Mutating a minibinder against an archaeal MPN domain protein

The starting design is a 67-residue minibinder whose three helices sit against a largely helical surface of an MPN domain-containing protein from Candidatus Bathyarchaeota archaeon.

The target sequence, possibly one domain of that protein: MLFKVKLNSAVLRKIFRHIKEPREQIGLLIGYLANDSLIVIDAACGEGASNDSYTVFSPGALAKVVDKIIKGKIRGNIVGWYHSHVGRGVFMSDVDVQTQLKLQQFSPYVIALVIDVVTGEFGIFSYDYRFGVVQFPEEQIEIL

The starting design: HLTPEERAERRYEDAFRAVAIFLILAGMTGDEEAVQRELNKLLARAEERLDPANFQRHLRHVREVRQ

Binder helix 1 lays A18, I21, F22, I24 and L25 across a hydrophobic stretch that includes target L62, V66, I78 and L103. Helix 2 follows the target helix from P59 to K71, and helix 3 joins helix 1 around target F106.

All structures and binding outcomes here are computed predictions, not measurements. Each candidate is made from the best design so far, the incumbent, and compared with it. Mutations always refer to binder residues.

Does L42Y leave the target bound more firmly in the model than the starting design does?

Prediction: No, far less firmly. Leucine in helix 2 rests against target A63, V66, D67 and I70. Tyrosine trades the last two for P59 and L62, the binder shifts, and its A18 loses target V66 and I69. The ring is probably too bulky for the original fit.

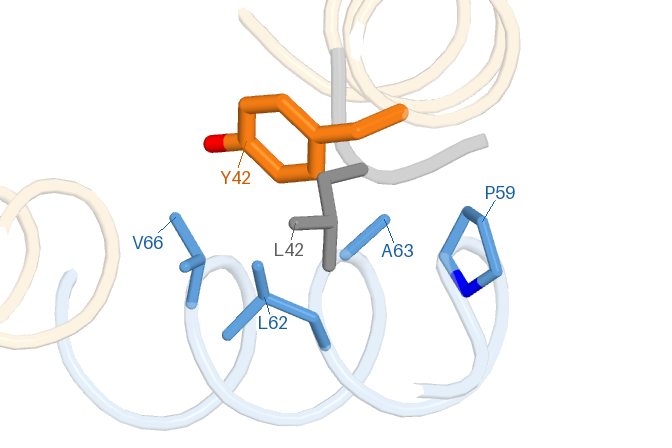
L42Y beside target P59, L62, A63 and V66, with the old binder laid onto the new pose, the old side chain gray, the new one orange and target residues blue. In every panel, a dashed line is a polar contact in that particular model; a bond that most other predictions lack is treated as absent in the text.

Is A26M a good idea or a bad idea for binding?

Prediction: Neither, really, as modelled binding holds steady. Alanine in helix 1 touches target P59, and methionine also reaches F57, S58 and L62. Losses elsewhere, including binder T29 against P59, may offset the wider reach.

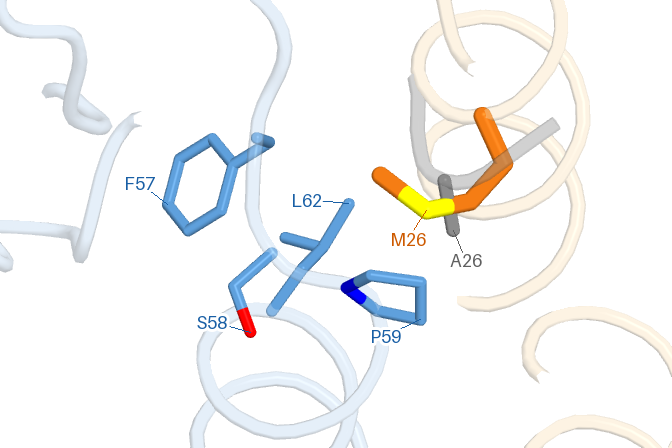
A26M with target F57, S58, P59 and L62.

Is A46E harmful or helpful?

Prediction: Very harmful, apparently. This helix 2 alanine only grazes target I70, and with glutamate the binder cannot be placed reliably. There are no new contacts to interpret, though a larger, charged group plausibly fits poorly beside a hydrophobic isoleucine.

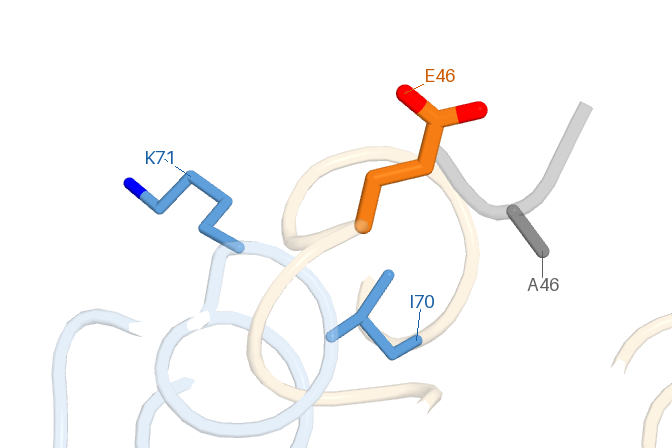
A46E laid onto the earlier design's pose, near target I70 and K71.

Is the candidate with V19S, V35L and E38I predicted to improve on the incumbent?

Prediction: No, it is a large step backward. In the incumbent, V19 in helix 1 brushes target V66 and I70. In helix 2, V35 brushes target P59 and E38 lies against P59, G60 and A63. The candidate has no dependable pose, so neither a particular contact nor a single mutation can take the blame.

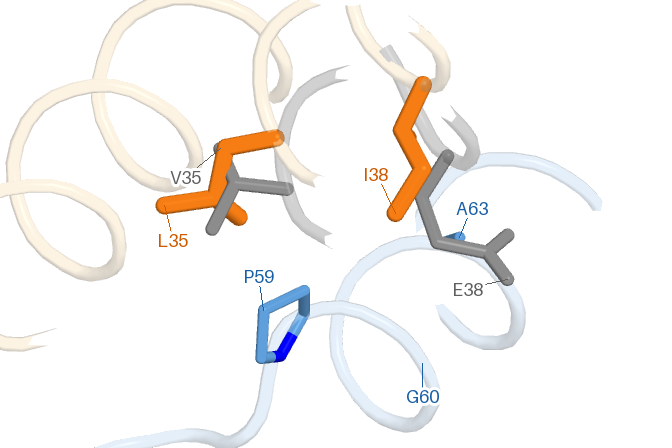
E38I and V35L with target P59, G60 and A63.

Should the H61D candidate be expected to bind worse than the incumbent?

Prediction: No, about the same. Histidine in helix 3 leans on target F106, which the shorter aspartate hardly reaches. That contact seems to contribute little, perhaps because other binder residues also cover the ring.

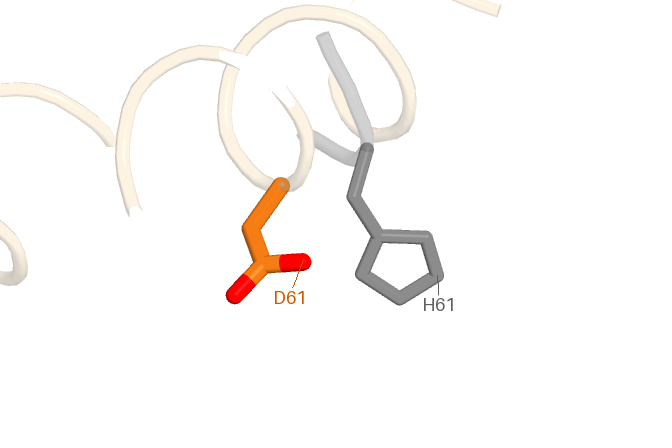
H61D, with the old binder laid onto the new pose.

Are D14Q, V19L and A34W together expected to increase affinity?

Prediction: No, little change is expected. In helix 1, Q14 exchanges target N77 for I69 and a hydrogen bond to the G76 backbone, while L19 skims V66 and I70 as valine does. In helix 2, W34 meets only target P59, just like alanine. Binder A46 gains a contact, but R17 and A18 lose some, so the changes may cancel.

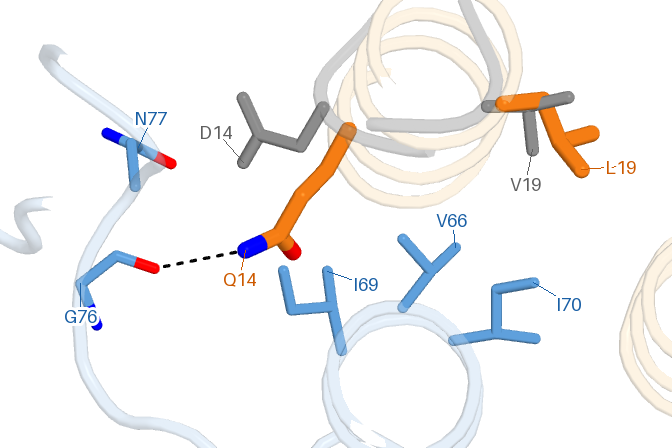
D14Q and V19L with target V66, I69, I70, G76 and N77.

Does H61K give a firmer predicted hold on the target than the incumbent has?

Prediction: No, about as firm. Lysine gives up the histidine's contact with target F106 and finds no lasting partner. With either charge tolerated, this helix 3 position looks dispensable to the interface.

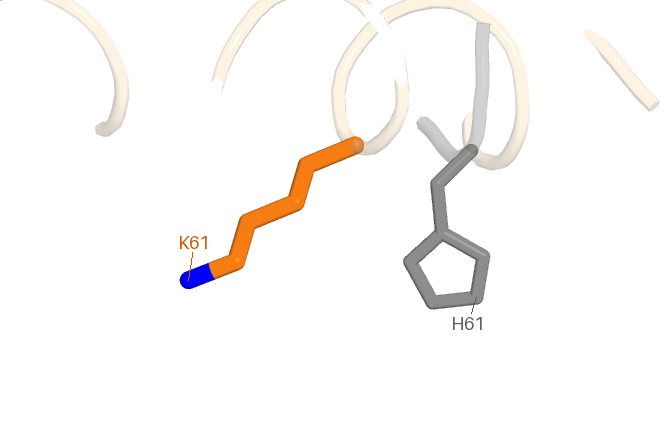
H61K, with the old binder overlaid on the new pose.

What about I21M, R45E and R66E: good idea or bad?

Prediction: Neither, since computed binding stays level. M21 keeps the isoleucine's hydrophobic partners, target I78 and L103. E66 retains a hydrogen bond to target K102 through its backbone, which needs no particular side chain. E45 still touches target K71, but loses I70 and replaces the salt bridge to D67 with a like-charge pairing. Since arginine has its own like-charge neighbor in K71, the reversal may swap one repulsion for another.

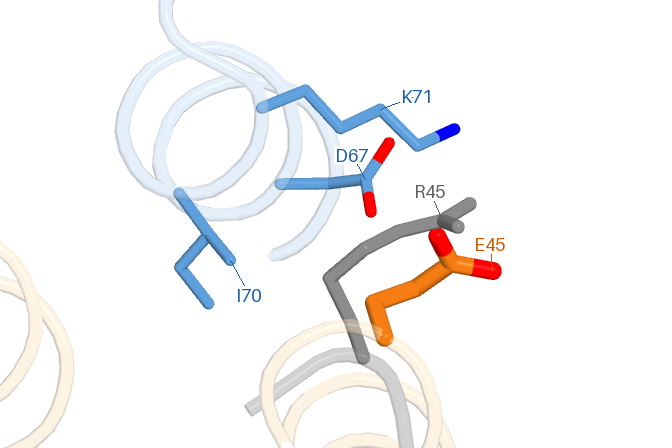
R45E with target D67, I70 and K71.

Does R49E hurt or help?

Prediction: It appears to help, and this candidate becomes the incumbent. Arginine in helix 2 lies against target K71 and hydrogen bonds to its backbone. Glutamate loses that bond but touches both I70 and K71, while binder R11 gains a hydrogen bond to the I70 backbone. A negative side chain probably suits the neighboring lysine better than a positive one.

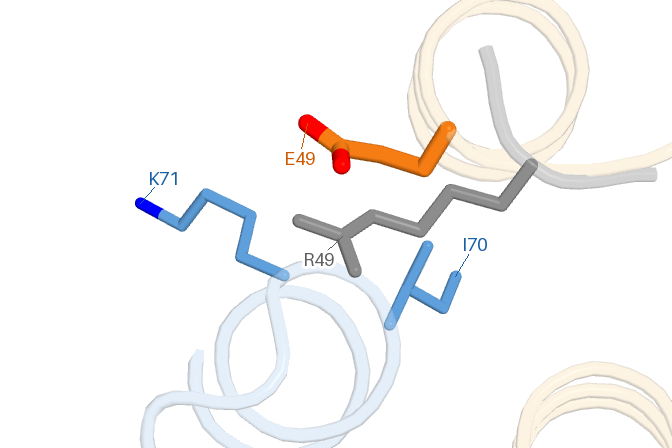
R49E with target I70 and K71.

Would you expect A34V, L42F and R66M to improve on the incumbent, which now carries R49E?

Prediction: No, they are a major setback. V34 stays on target P59, while M66 loses the hydrogen bond to K102. F42 keeps target V66 and I70 but drops A63 and D67, and binder A18 again loses V66 and I69. The resemblance to L42Y suggests that a ring at position 42 disturbs helix 1, although this candidate does not isolate it.

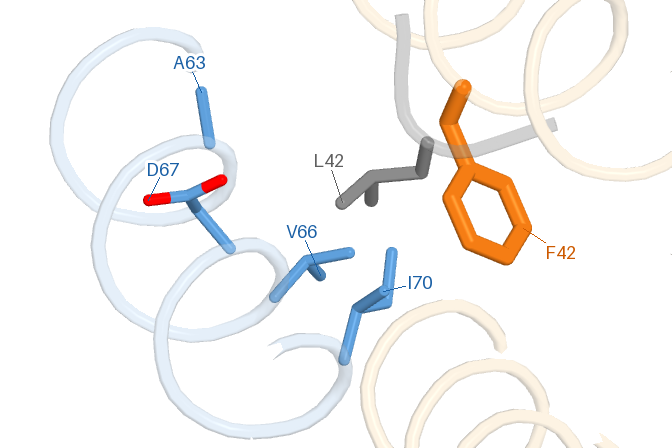
L42F with target A63, V66, D67 and I70.

Should M28E make predicted binding worse than the incumbent's?

Prediction: No, it stays much the same. The incumbent's methionine, late in helix 1, rests on target Y54 and V56. Glutamate instead hydrogen bonds to target T99, apparently an even exchange of nonpolar contact for polar.

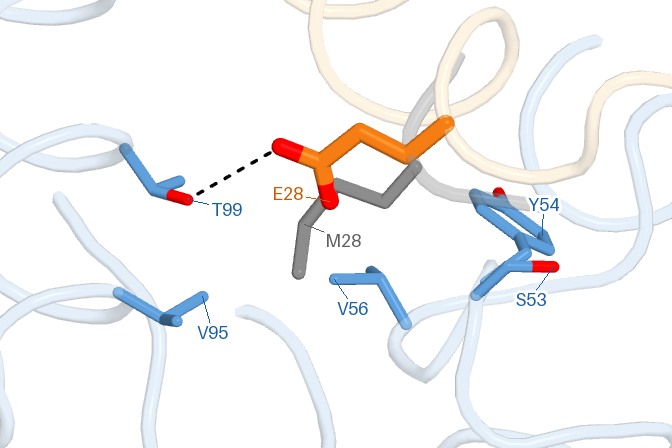
M28E with target S53, Y54, V56, V95 and T99.

Is affinity expected to rise with R17W, M28E and E38Q?

Prediction: No, no real change is expected. Arginine in helix 1 contacts target F106 and S107 and hydrogen bonds to the F106 backbone. Tryptophan adds N77 and V110 and bonds to the I78 backbone instead. E28 again finds target T99, and Q38 keeps the glutamate's partners. Binder A20 loses target F106, which may help explain why the broader coverage brings no gain.

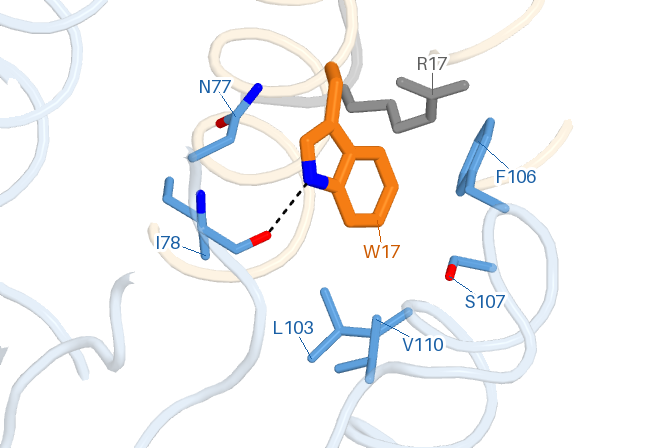
R17W with target N77, I78, L103, F106, S107 and V110.

With V19W, is the target held more firmly in the model than it is by the incumbent?

Prediction: No, much less firmly. Valine sits just within reach of target V66 and I70, whereas tryptophan only grazes L62 in a shifted pose. Binder R11 and Y12 gain contacts, but D14, R17 and A18 lose some. The large ring seems to push helix 1 out of place, so light contact need not mean spare room.

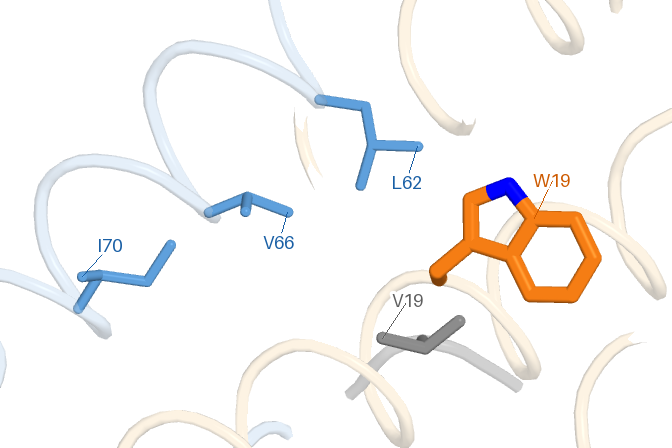
V19W with target L62, V66 and I70.

Is combining I24Y, V35Y and E38M a good idea or a bad one?

Prediction: A bad one, as modelled binding drops sharply. Y24 keeps target K102 and F106 but loses L103, Y35 loses the valine's faint touch on P59, and M38 keeps P59 and A63 without G60. Binder V65 also leaves target F106. The new side chains appear to fit less closely, but their effects cannot be separated.

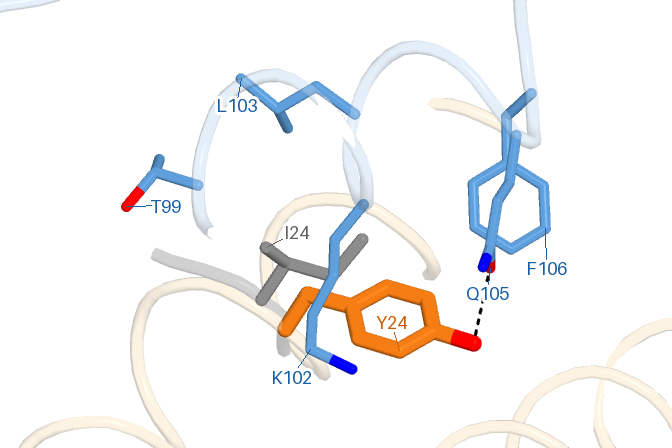
I24Y with target T99, K102, L103, Q105 and F106.

Are M28E, T29S and V65I together harmful or helpful?

Prediction: Helpful, apparently, and all three join R49E in the new incumbent. E28 leaves target Y54 and V56 to lie against T99 and hydrogen bond to it. S29 keeps target P59 but releases V56. In helix 3, valine touches target K102, Q105 and F106, whereas I65 touches only F106. Binder V35 also settles onto target P59. Because M28E alone is neutral, the gain probably needs at least one of the other mutations, though the contacts do not show why.

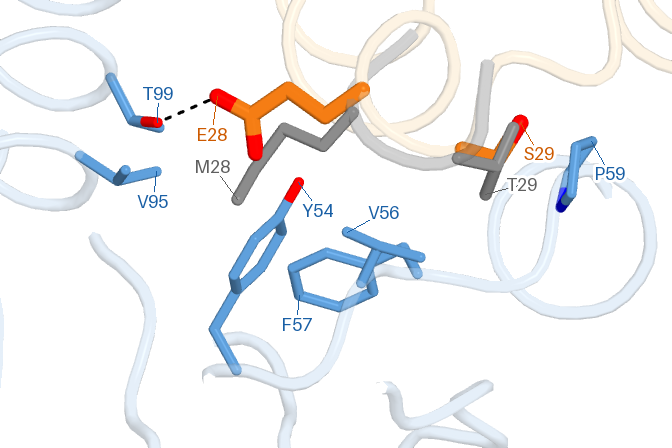
M28E and T29S with target Y54, V56, F57, P59, V95 and T99.

Is a candidate adding P4E, R17W and E38Q predicted to be an improvement on this incumbent?

Prediction: No, a step backward. Position 4, early in helix 1, has no stable target partner either way, and Q38 preserves the contacts of E38. R17 now only brushes the target, while tryptophan covers N77, F106, S107 and V110 and bonds to the I78 backbone. These contacts do not explain the decline. R17W and E38Q also appear in a neutral candidate, so P4E or the changed background may matter.

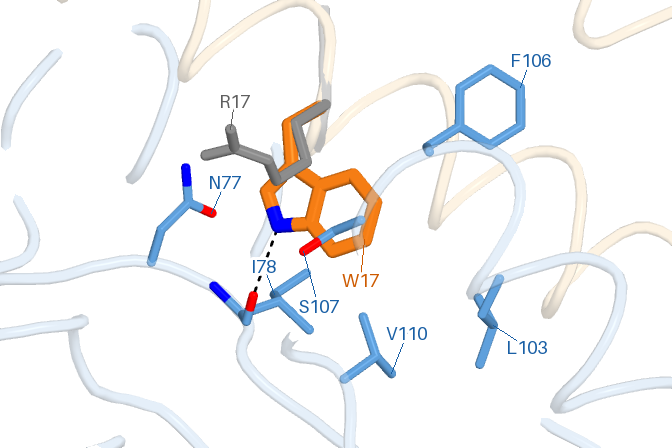
R17W among target N77, I78, L103, F106, S107 and V110.

Should we expect the candidate with V35I, E38Q and E64R to bind worse than the incumbent?

Prediction: Yes, worse. I35 stays on target P59, Q38 stays on P59, G60 and A63, and position 64 in helix 3 has no lasting target contact before or after. The contacts leave this result unexplained. The binder does become more positive, but the candidate does not test charge alone.

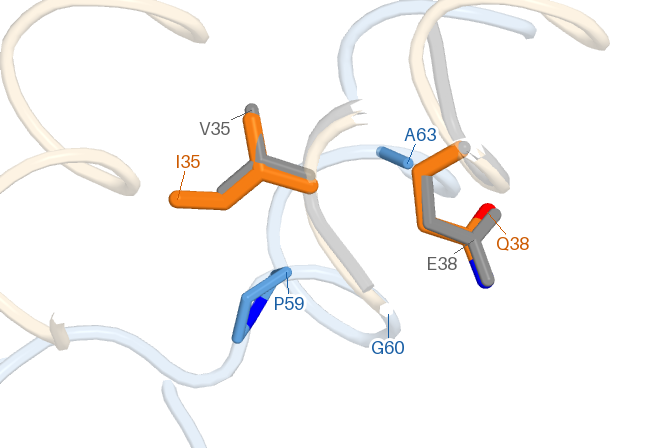
E38Q and V35I with target P59, G60 and A63.

The best design overall carries M28E, T29S, R49E and V65I. It is predicted to bind far better than the starting design, and its interface is modelled with confidence.

Its sequence: HLTPEERAERRYEDAFRAVAIFLILAGESGDEEAVQRELNKLLARAEEELDPANFQRHLRHVREIRQ

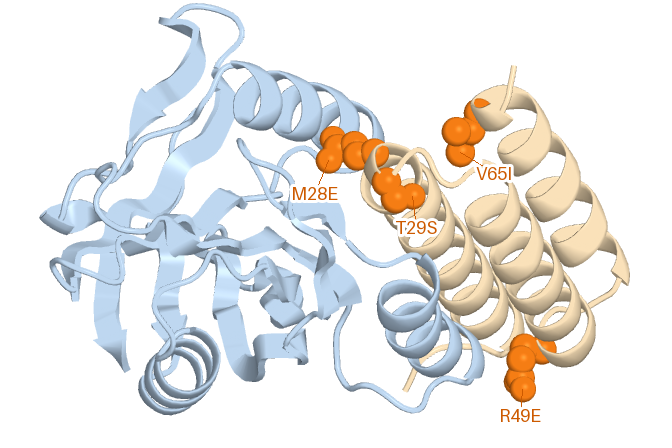
The whole final complex, with the target pale blue, the binder pale orange and the side chains that differ from the start as orange spheres.

Against this target, the predictions favor a closely fitted hydrophobic core. Binder A18 and L42 meet target V66 and its neighbors, F22 covers P59, L62 and A63, and binder I21, I24 and L25 gather around target L103. Methionine also seems acceptable at position 21. Binder F16, A20 and I65 surround target F106, while position 61 tolerates either charge.

Around that core, the predictions favor glutamate at binder position 49, beside target K71, and the combination of E28 against target T99, a small serine at 29 against P59, and isoleucine at 65. Keeping binder E38 is the cautious choice, since no candidate replacing it improves, although it is never mutated alone.

They argue against tyrosine at position 42, and probably phenylalanine too, against tryptophan at 19, and against glutamate in place of the small alanine at 46. Aliphatic side chains of modest size seem best suited to these positions facing the target helix. Elsewhere, larger residues that reach more of the target, such as methionine at 26 or tryptophan at 17, bring no predicted gain in the candidates that carry them.